Mutating a minibinder against a bacterial cupin protein

The starting design is a helical minibinder of 71 residues that rests its second and third helices and its C-terminal loop against a bacterial Cupin type-2 domain-containing protein.

Target sequence: MPFKHQVLTDPIKGDVYEFLETAQDSQGERVSIKMTVKTKGQLVPMHLHMLQDEHFTVLSGQLTVLHEGKSQVLQAGDSIVLAKNQVHNHFNNHDEPVEFIQTVSPALDFDYFIENLINYTIDHQVKGGKFGLIQQLVTSKYIASKSYVAGIPIPVQNFLMNVVGPIAKLFGVKALYAEYCGINK

Starting binder sequence: MSEEEEEEFKEMLRMLKELIRRSDEDIDPETMQEYMEFLARVGKRGPKSPSEYIAYMLLILLILDSIEYFI

The predicted pose of the binder on its target:
């Protein structure tokens, strides 16, 4: 499990993640992560979170948010709530780094997932650091923090997860890896 | 299939060839967004033939393999 004030750095993109409040700290109510994003561009697709709301507060730089068919640029001190089931994205679209707090409510396993994703990237730098398709499908099938890519019908995404996930688990693929978690509280 | 739908099927096949050719490369965000918008159009209307359905599913798999898992 991640711990309060743990700092992780994505070795490929250079993004910095600091856990301000973990699921354990908040008794499952929320996860708060301070993110510093240097890399410019919309690096992940539009998506939605089925069970969780997100709150973003910008500390420095400018955060670009795509939400409900609108593009907004948030300045230091600005905040926004992105409700569950709303298709959205957030990214740095400027040359200067952006620093913001992302709060996810309820927590579920979101902080454990983020820690796993970053430490997987660190451990697999030589291979580009990313979850491959099979790992993505297993992780998506079995984590509580359910998310879907916009633009692909949800039944198709569920079909892929429901077919590939159980099969891959029989061959030893785990949804999340305990060895990627910090043990200190 | 209409002529427009047939052209979309041919475009889908071109995208598949390109993704296979670039399997070891990162895809730039602008190209990825173009592919995702194309998938959304085909998904909305629905694939019309067994061949188009297979191509559509393969395109989804290759695009999903290309993206970073999102946060």
């Amino acid at each position: 499990m991640p711990f309060k004030h743990q700092v992780l750095t994505d070795p490929i993109k250079g993004d910095v993640y600091e856990f301000l409040e973990t699921a354990q700290d908040s008794q499952g109510e929320r996860v708060s992560i301070k993110m510093t994003v240097k890399t410019k561009g919309q690096l992940v697709p539009m998506h939605l979170h089925m069970l969780q709301d997100e709150h973003f507060t910008v500390l420095s730089g400018q955060l670009t948010v795509l939400h409900e068919g609108k593009s907004q640029v948030l300045q230091a001190g600005d905040s926004i709530v992105l409700a569950k089931n709303q298709v959205h994205n957030h990214f740095n679209n400027h040359d200067e780094p952006v620093e913001f707090i992302q709060t996810v409510s309820p927590a579920l396993d979101f902080d454990y997932f983020i820690e796993n994703l970053i430490n997987y990237t660190i451990d697999h730098q030589v291979k580009g650091g990313k979850f491959g398709l099979i790992q993505q499908l297993v992780t998506s099938k079995y984590i509580a923090s359910k998310s879907y890519v916009a633009g692909i019908p949800i039944p198709v995404q569920n079909f892929l997860m429901n077919v590939v996930g159980p099969i891959a688990k029989l061959f030893g693929v785990k949804a999340l890896y305990a060895e990627y978690c910090g043990i200190n509280k | 299939m209409s002529e427009e739908e047939e052209e979309e099927f041919k475009e889908m096949l071109r995208m598949l060839k390109e993704l296979i050719r670039r399997s070891d490369e990162d895809i730039d965000p602008e190209t990825m967004q173009e592919y995702m918008e194309f998938l959304a159009r085909v998904g909305k209307r629905g694939p019309k033939s067994p061949s188009e359905y297979i191509a559509y599913m393969l395109l989804i798999l290759l695009i999903l393999d290309s993206i970073e898992y999102f946060i």

Binder helix 2 runs along target loop residues Q42, G151 and I152, while helix 3 covers a hydrophobic patch formed by target L133, I152, V156 and L160. The binder's terminal loop reaches toward target H47, F113 and Q136. Every structure and effect on binding described here is computed, not measured.

1. The first candidate combines P29L and I67N. In helix 2, P29 touches target Q42; in the loop, I67 touches target P45 and forms a backbone hydrogen bond to target Q136. The pair ranks lower than the starting design, which remains the current lead. No reliable pose emerges to show which mutation is responsible.

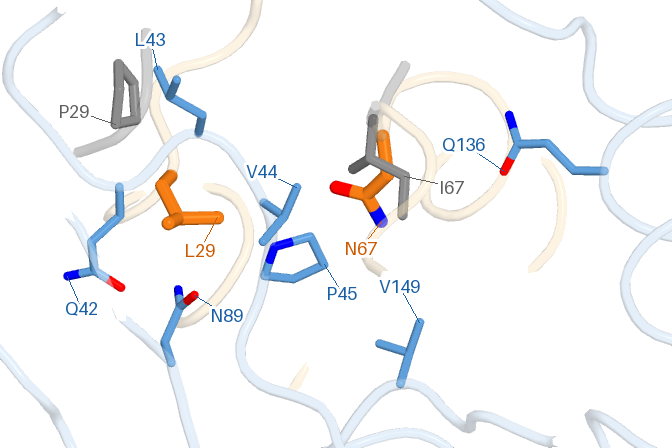
P29L and I67N near target Q42, P45 and Q136, with old side chains gray, new ones orange and target residues blue. Each close-up shows one of several predicted models, with close polar atoms joined by dashes; the description keeps to bonds found in a majority of the models.

2. L64A shortens a helix 3 leucine that lies against target L133 and I152 and bonds through its backbone to target Q136. The calculation strongly disfavors it and finds no convincing pose. Alanine probably leaves too much of the hydrophobic patch uncovered.

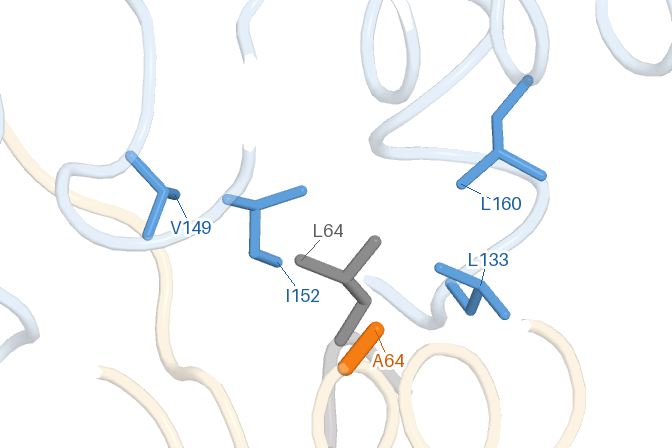
L64A beside target L133, I152 and L160.

3. A40D changes a helix 2 alanine resting on target G151, and E68P replaces a loop glutamate that grazes target V44 and K130. This candidate ranks higher and becomes the current lead. D40 adds a backbone-to-backbone hydrogen bond with target G151, binder Q33 bonds to target Q42, and P68 makes only glancing contacts. Proline may stiffen the loop, but either mutation could account for the gain.

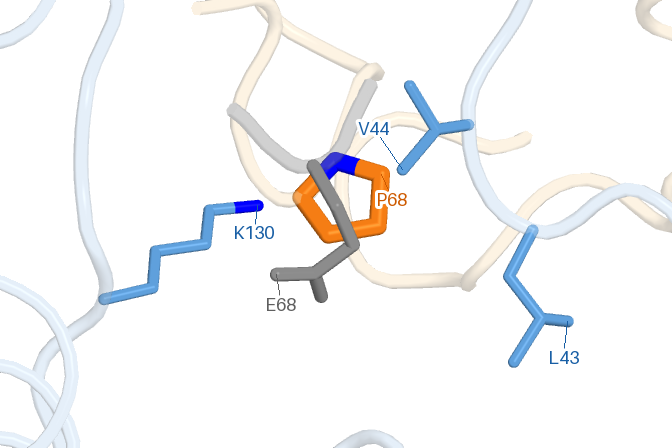
E68P beside target L43, V44 and K130.

4. Y56L and L64R both alter helix 3, where Y56 brushes target P153 and L64 sits on target L133 and I152. The candidate underperforms badly in silico and has no dependable pose. Burying a charge in the hydrophobic patch is a plausible cause, although Y56L may contribute.

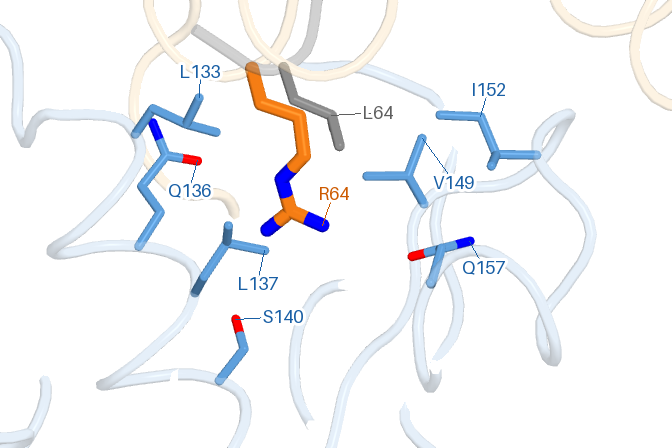
L64R among target L133, Q136 and I152.

5. Q33S and D40H replace the helix 2 residues hydrogen-bonded to target Q42 and G151, respectively. Together they are expected to hurt. S33 has no lasting contact, and H40 touches target G151 without the backbone bond. Losing either bond could explain the decline.

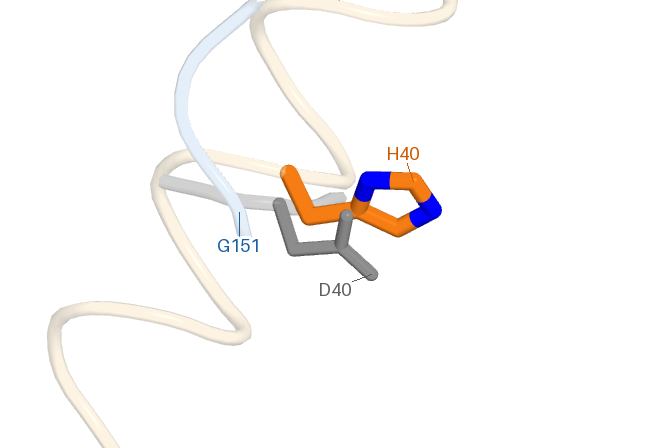
D40H next to target G151.

6. I71F enlarges the binder's last residue, which touches target F113 in the current lead. The ranking is essentially unchanged, and the mutation is not kept. F71 meets the same partner, suggesting that a ring offers little extra here, even though binder Y69 gains a hydrogen bond to target D10.

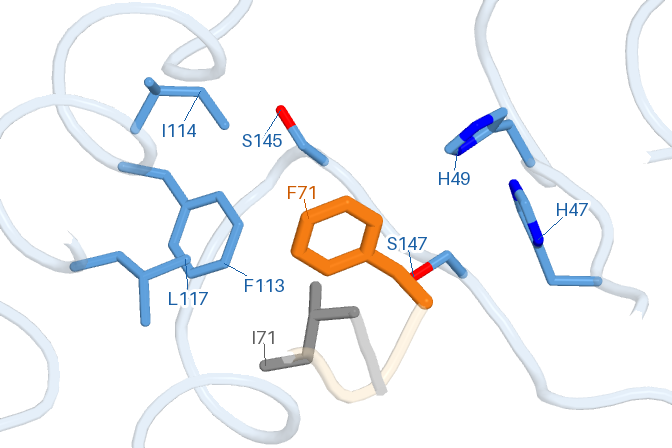
I71F near target F113, I114 and L117.

7. I60M exchanges a branched helix 3 side chain lying on target I152 for a longer, flexible one. It is predicted to diminish binding. M60 reaches target P45 as well as I152, but the pose shifts: binder P29 and Q33 lose their contacts with target Q42, and binder M36 moves from target I152 to Q42 and V44. Isoleucine's compact shape may seat the helices better.

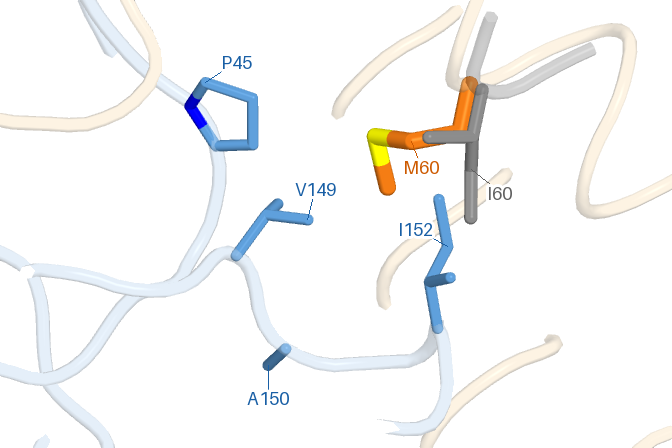
I60M near target P45 and I152, with the old binder laid onto the new pose.

8. P29Y and I71S change residues that contact target Q42 and F113, respectively. The pair is disfavored by the calculation. Y29 hydrogen-bonds to target Q42 while binder Q33 loses its own bond there, and S71 still touches target F113. The exchange of bonds may gain nothing, and serine offers less nonpolar surface, but the effects cannot be separated.

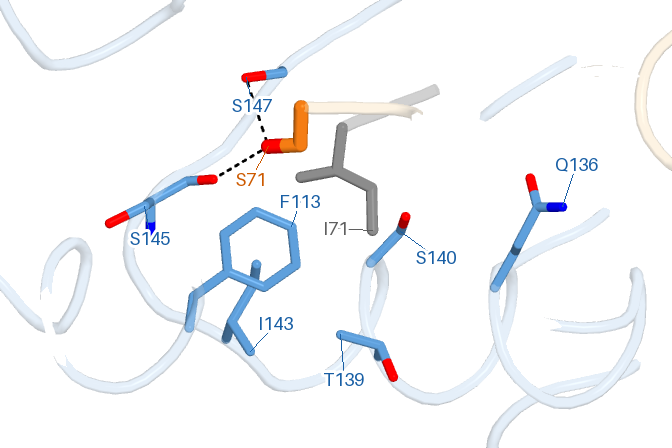
I71S near target F113, T139 and S140.

9. P68K replaces the loop proline, which only skims target L43, F131 and Q136. The calculation finds little difference, so proline stays. K68 just brushes target F131, while binder F70 trades target V149 for F113 and F131. With so little direct contact, this position appears to tolerate a flexible, charged residue.

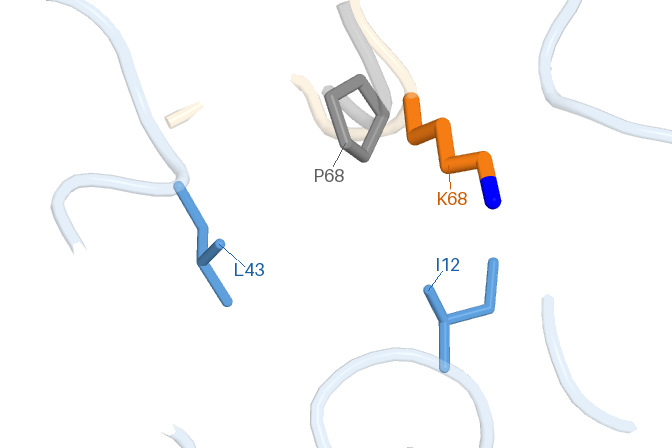
P68K with target I12 and L43.

10. M36L alters a helix 2 contact with target V149 and I152. Its partner mutation, Y69M, replaces a loop tyrosine that now hydrogen-bonds to target K13 and Y17 and touches target L117 and F131. The candidate outperforms the current lead in silico, and both mutations carry forward. L36 adds target P45, while M69 settles among target F113, F131, Q136 and T139. Better nonpolar fit at either site may outweigh the lost hydrogen bonds.

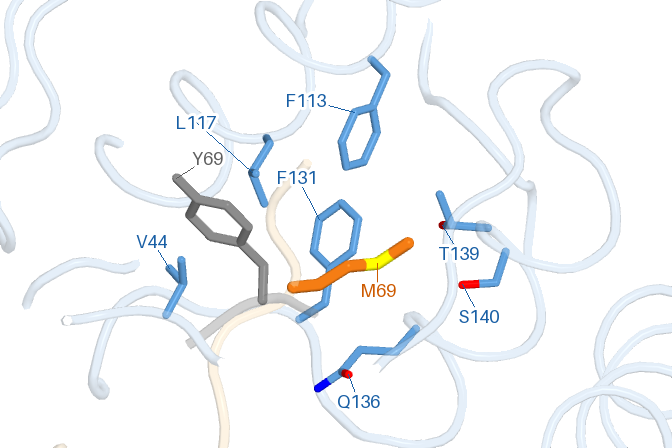
Y69M among target F113, F131, Q136 and T139.

11. M32E puts a charge where helix 2 meets target P45, and I60L reshapes the side chain covering target I152 and V156. The combination ranks far lower, with no trustworthy pose. Glutamate may suit the nonpolar proline ring poorly, or leucine's different branching may disturb helix 3 packing.

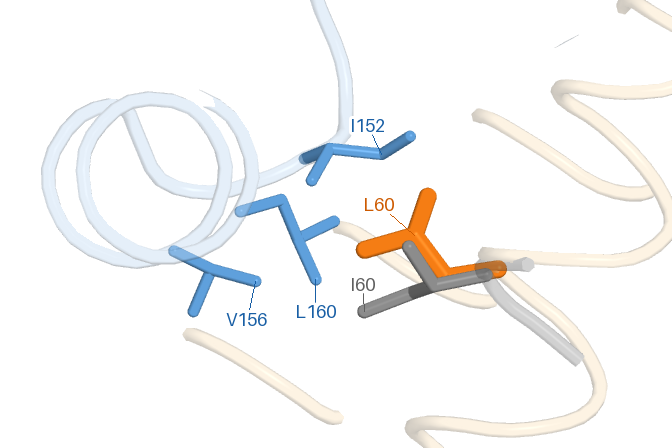
I60L near target I152, V156 and L160, with the variant laid onto the earlier design's pose.

12. P29H changes a contact with target Q42 and L43, while I67A trims a side chain lying on target P45 and V149. The predicted effect is about neutral, and neither is retained. H29 hydrogen-bonds to the backbones of target Q42 and L43; A67 loses its packing but keeps the backbone bond to target Q136. A gain and a loss may cancel.

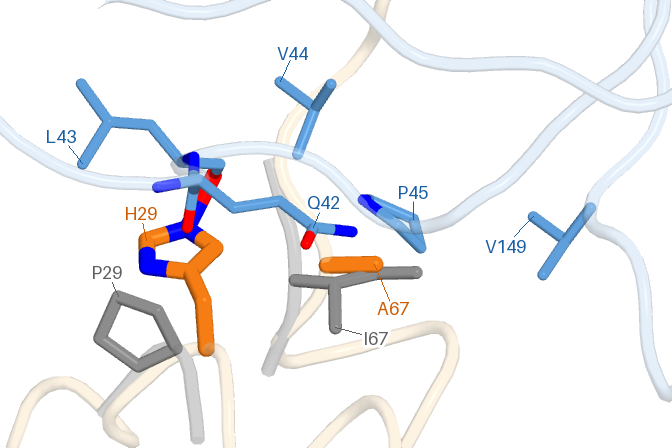
P29H and I67A near target Q42, L43, P45 and V149.

13. Q33R replaces a glutamine now only loosely touching target Q42 and M46, and L61I alters a helix 3 contact with target L160. The candidate ranks about level with the current lead, which stands. R33 hydrogen-bonds to target Q42, whereas I61 merely grazes target L133. The new bond may offset the weaker packing.

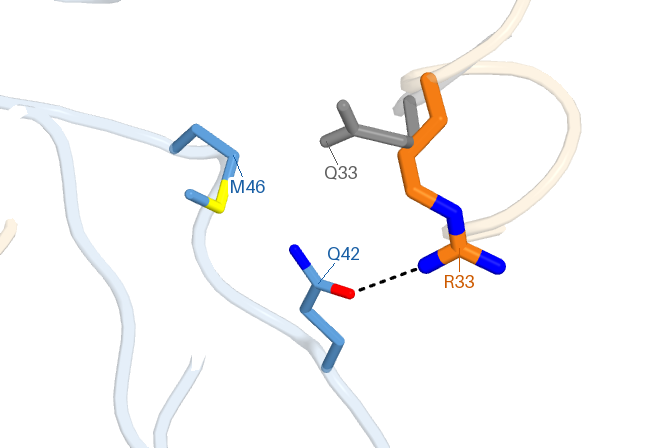
Q33R beside target Q42 and M46.

14. L39I in helix 2 and L64F in helix 3 change two leucines that both touch target I152. The pair underperforms in silico. I39 keeps that contact, and F64 spreads across target L133, I152, Q157 and L160. These contacts do not explain the decline, though an oversized ring or isoleucine's lower helix propensity might.

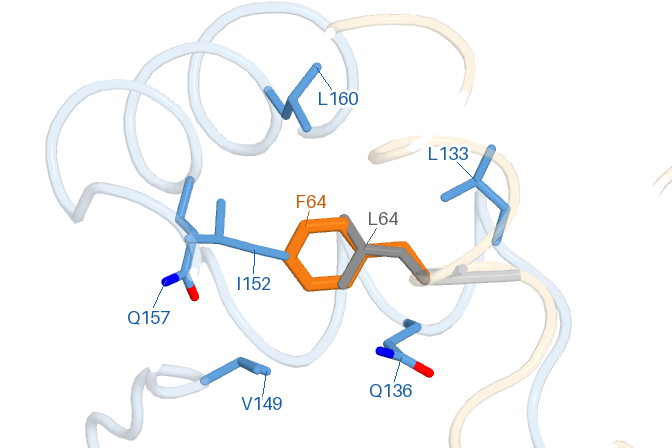
L64F among target L133, I152, Q157 and L160.

15. F70P replaces a loop phenylalanine that now rests only on target V44. The mutation is predicted to boost binding and joins the current lead. P70 fits against target P45, H47 and V149, and binder L61 regains contact with target L133. Proline's restricted backbone probably holds the loop in a shape that matches this surface.

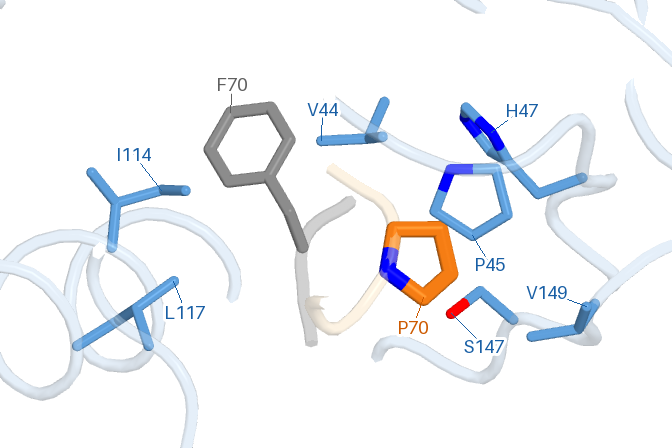
F70P near target V44, P45, H47 and V149.

16. L39M alters a contact with target I152, and L61Q puts an amide where leucine covers target L133 and L160. The pair is expected to hurt severely, and no pose can be assigned with confidence. A polar group on the hydrophobic patch is a likely liability, but L39M cannot be excluded.

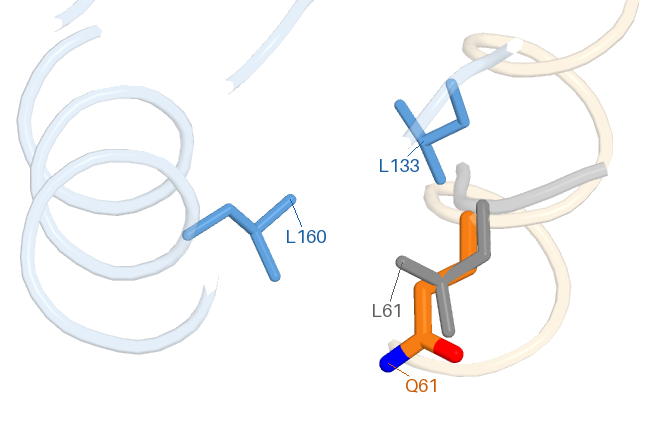
L61Q beside target L133 and L160.

17. P29M replaces the helix 2 proline lying against target Q42 and L43. The calculation favors it, making this candidate the current lead. M29 spans target Q42, V44 and P45, taking over the latter two from binder M32, and binder Q33 hydrogen-bonds to the backbone of target M46. Methionine's reach and flexibility may let it follow this target loop more closely.

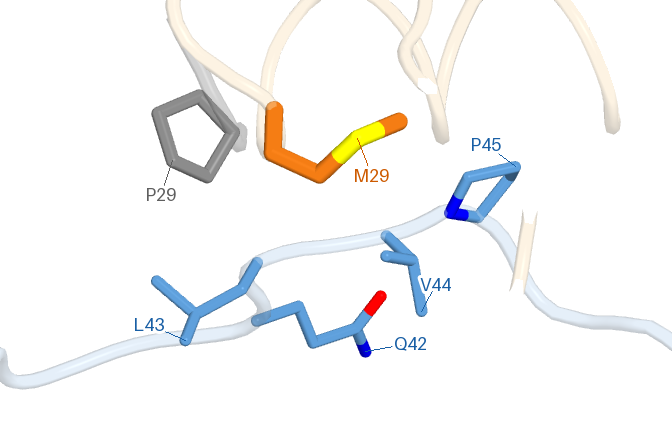
P29M alongside target Q42, L43, V44 and P45.

The best design carries P29M, M36L, A40D, E68P, Y69M and F70P. It ranks far higher than the starting design, and its interface is predicted with confidence.

Final binder sequence: MSEEEEEEFKEMLRMLKELIRRSDEDIDMETMQEYLEFLDRVGKRGPKSPSEYIAYMLLILLILDSIPMPI

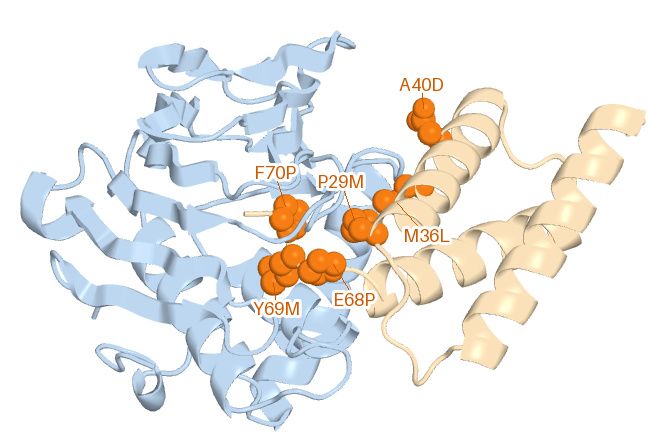
The final complex, with the target pale blue, the binder pale orange and side chains that differ from the start as orange spheres.

Against this target, the predictions favor an aliphatic core, with binder L36, L39, I60, L61 and L64 covering target L133, V149, I152, V156 and L160. Leucine at 64 and isoleucine at 60 have the clearest support, since a single substitution at either ranks lower. Along helix 2, the predictions favor methionine at 29 against the target loop from Q42 to P45, with binder Q33 and the D40 backbone supplying hydrogen bonds. In the terminal loop they favor proline at 70 and, on evidence shared with M36L, a flexible nonpolar methionine at 69 beside target F113 and F131. The backbones of binder 64 and 67 bond to target Q136, while position 68 tolerates lysine and 71 phenylalanine.

The calculations argue against shrinking position 64 to alanine or lengthening 60 to methionine. Less directly, paired mutations warn against charged or polar side chains at binder 32, 61 and 64. Extra contacts alone do not ensure a higher rank, and the fit of each side chain appears to matter more than its size.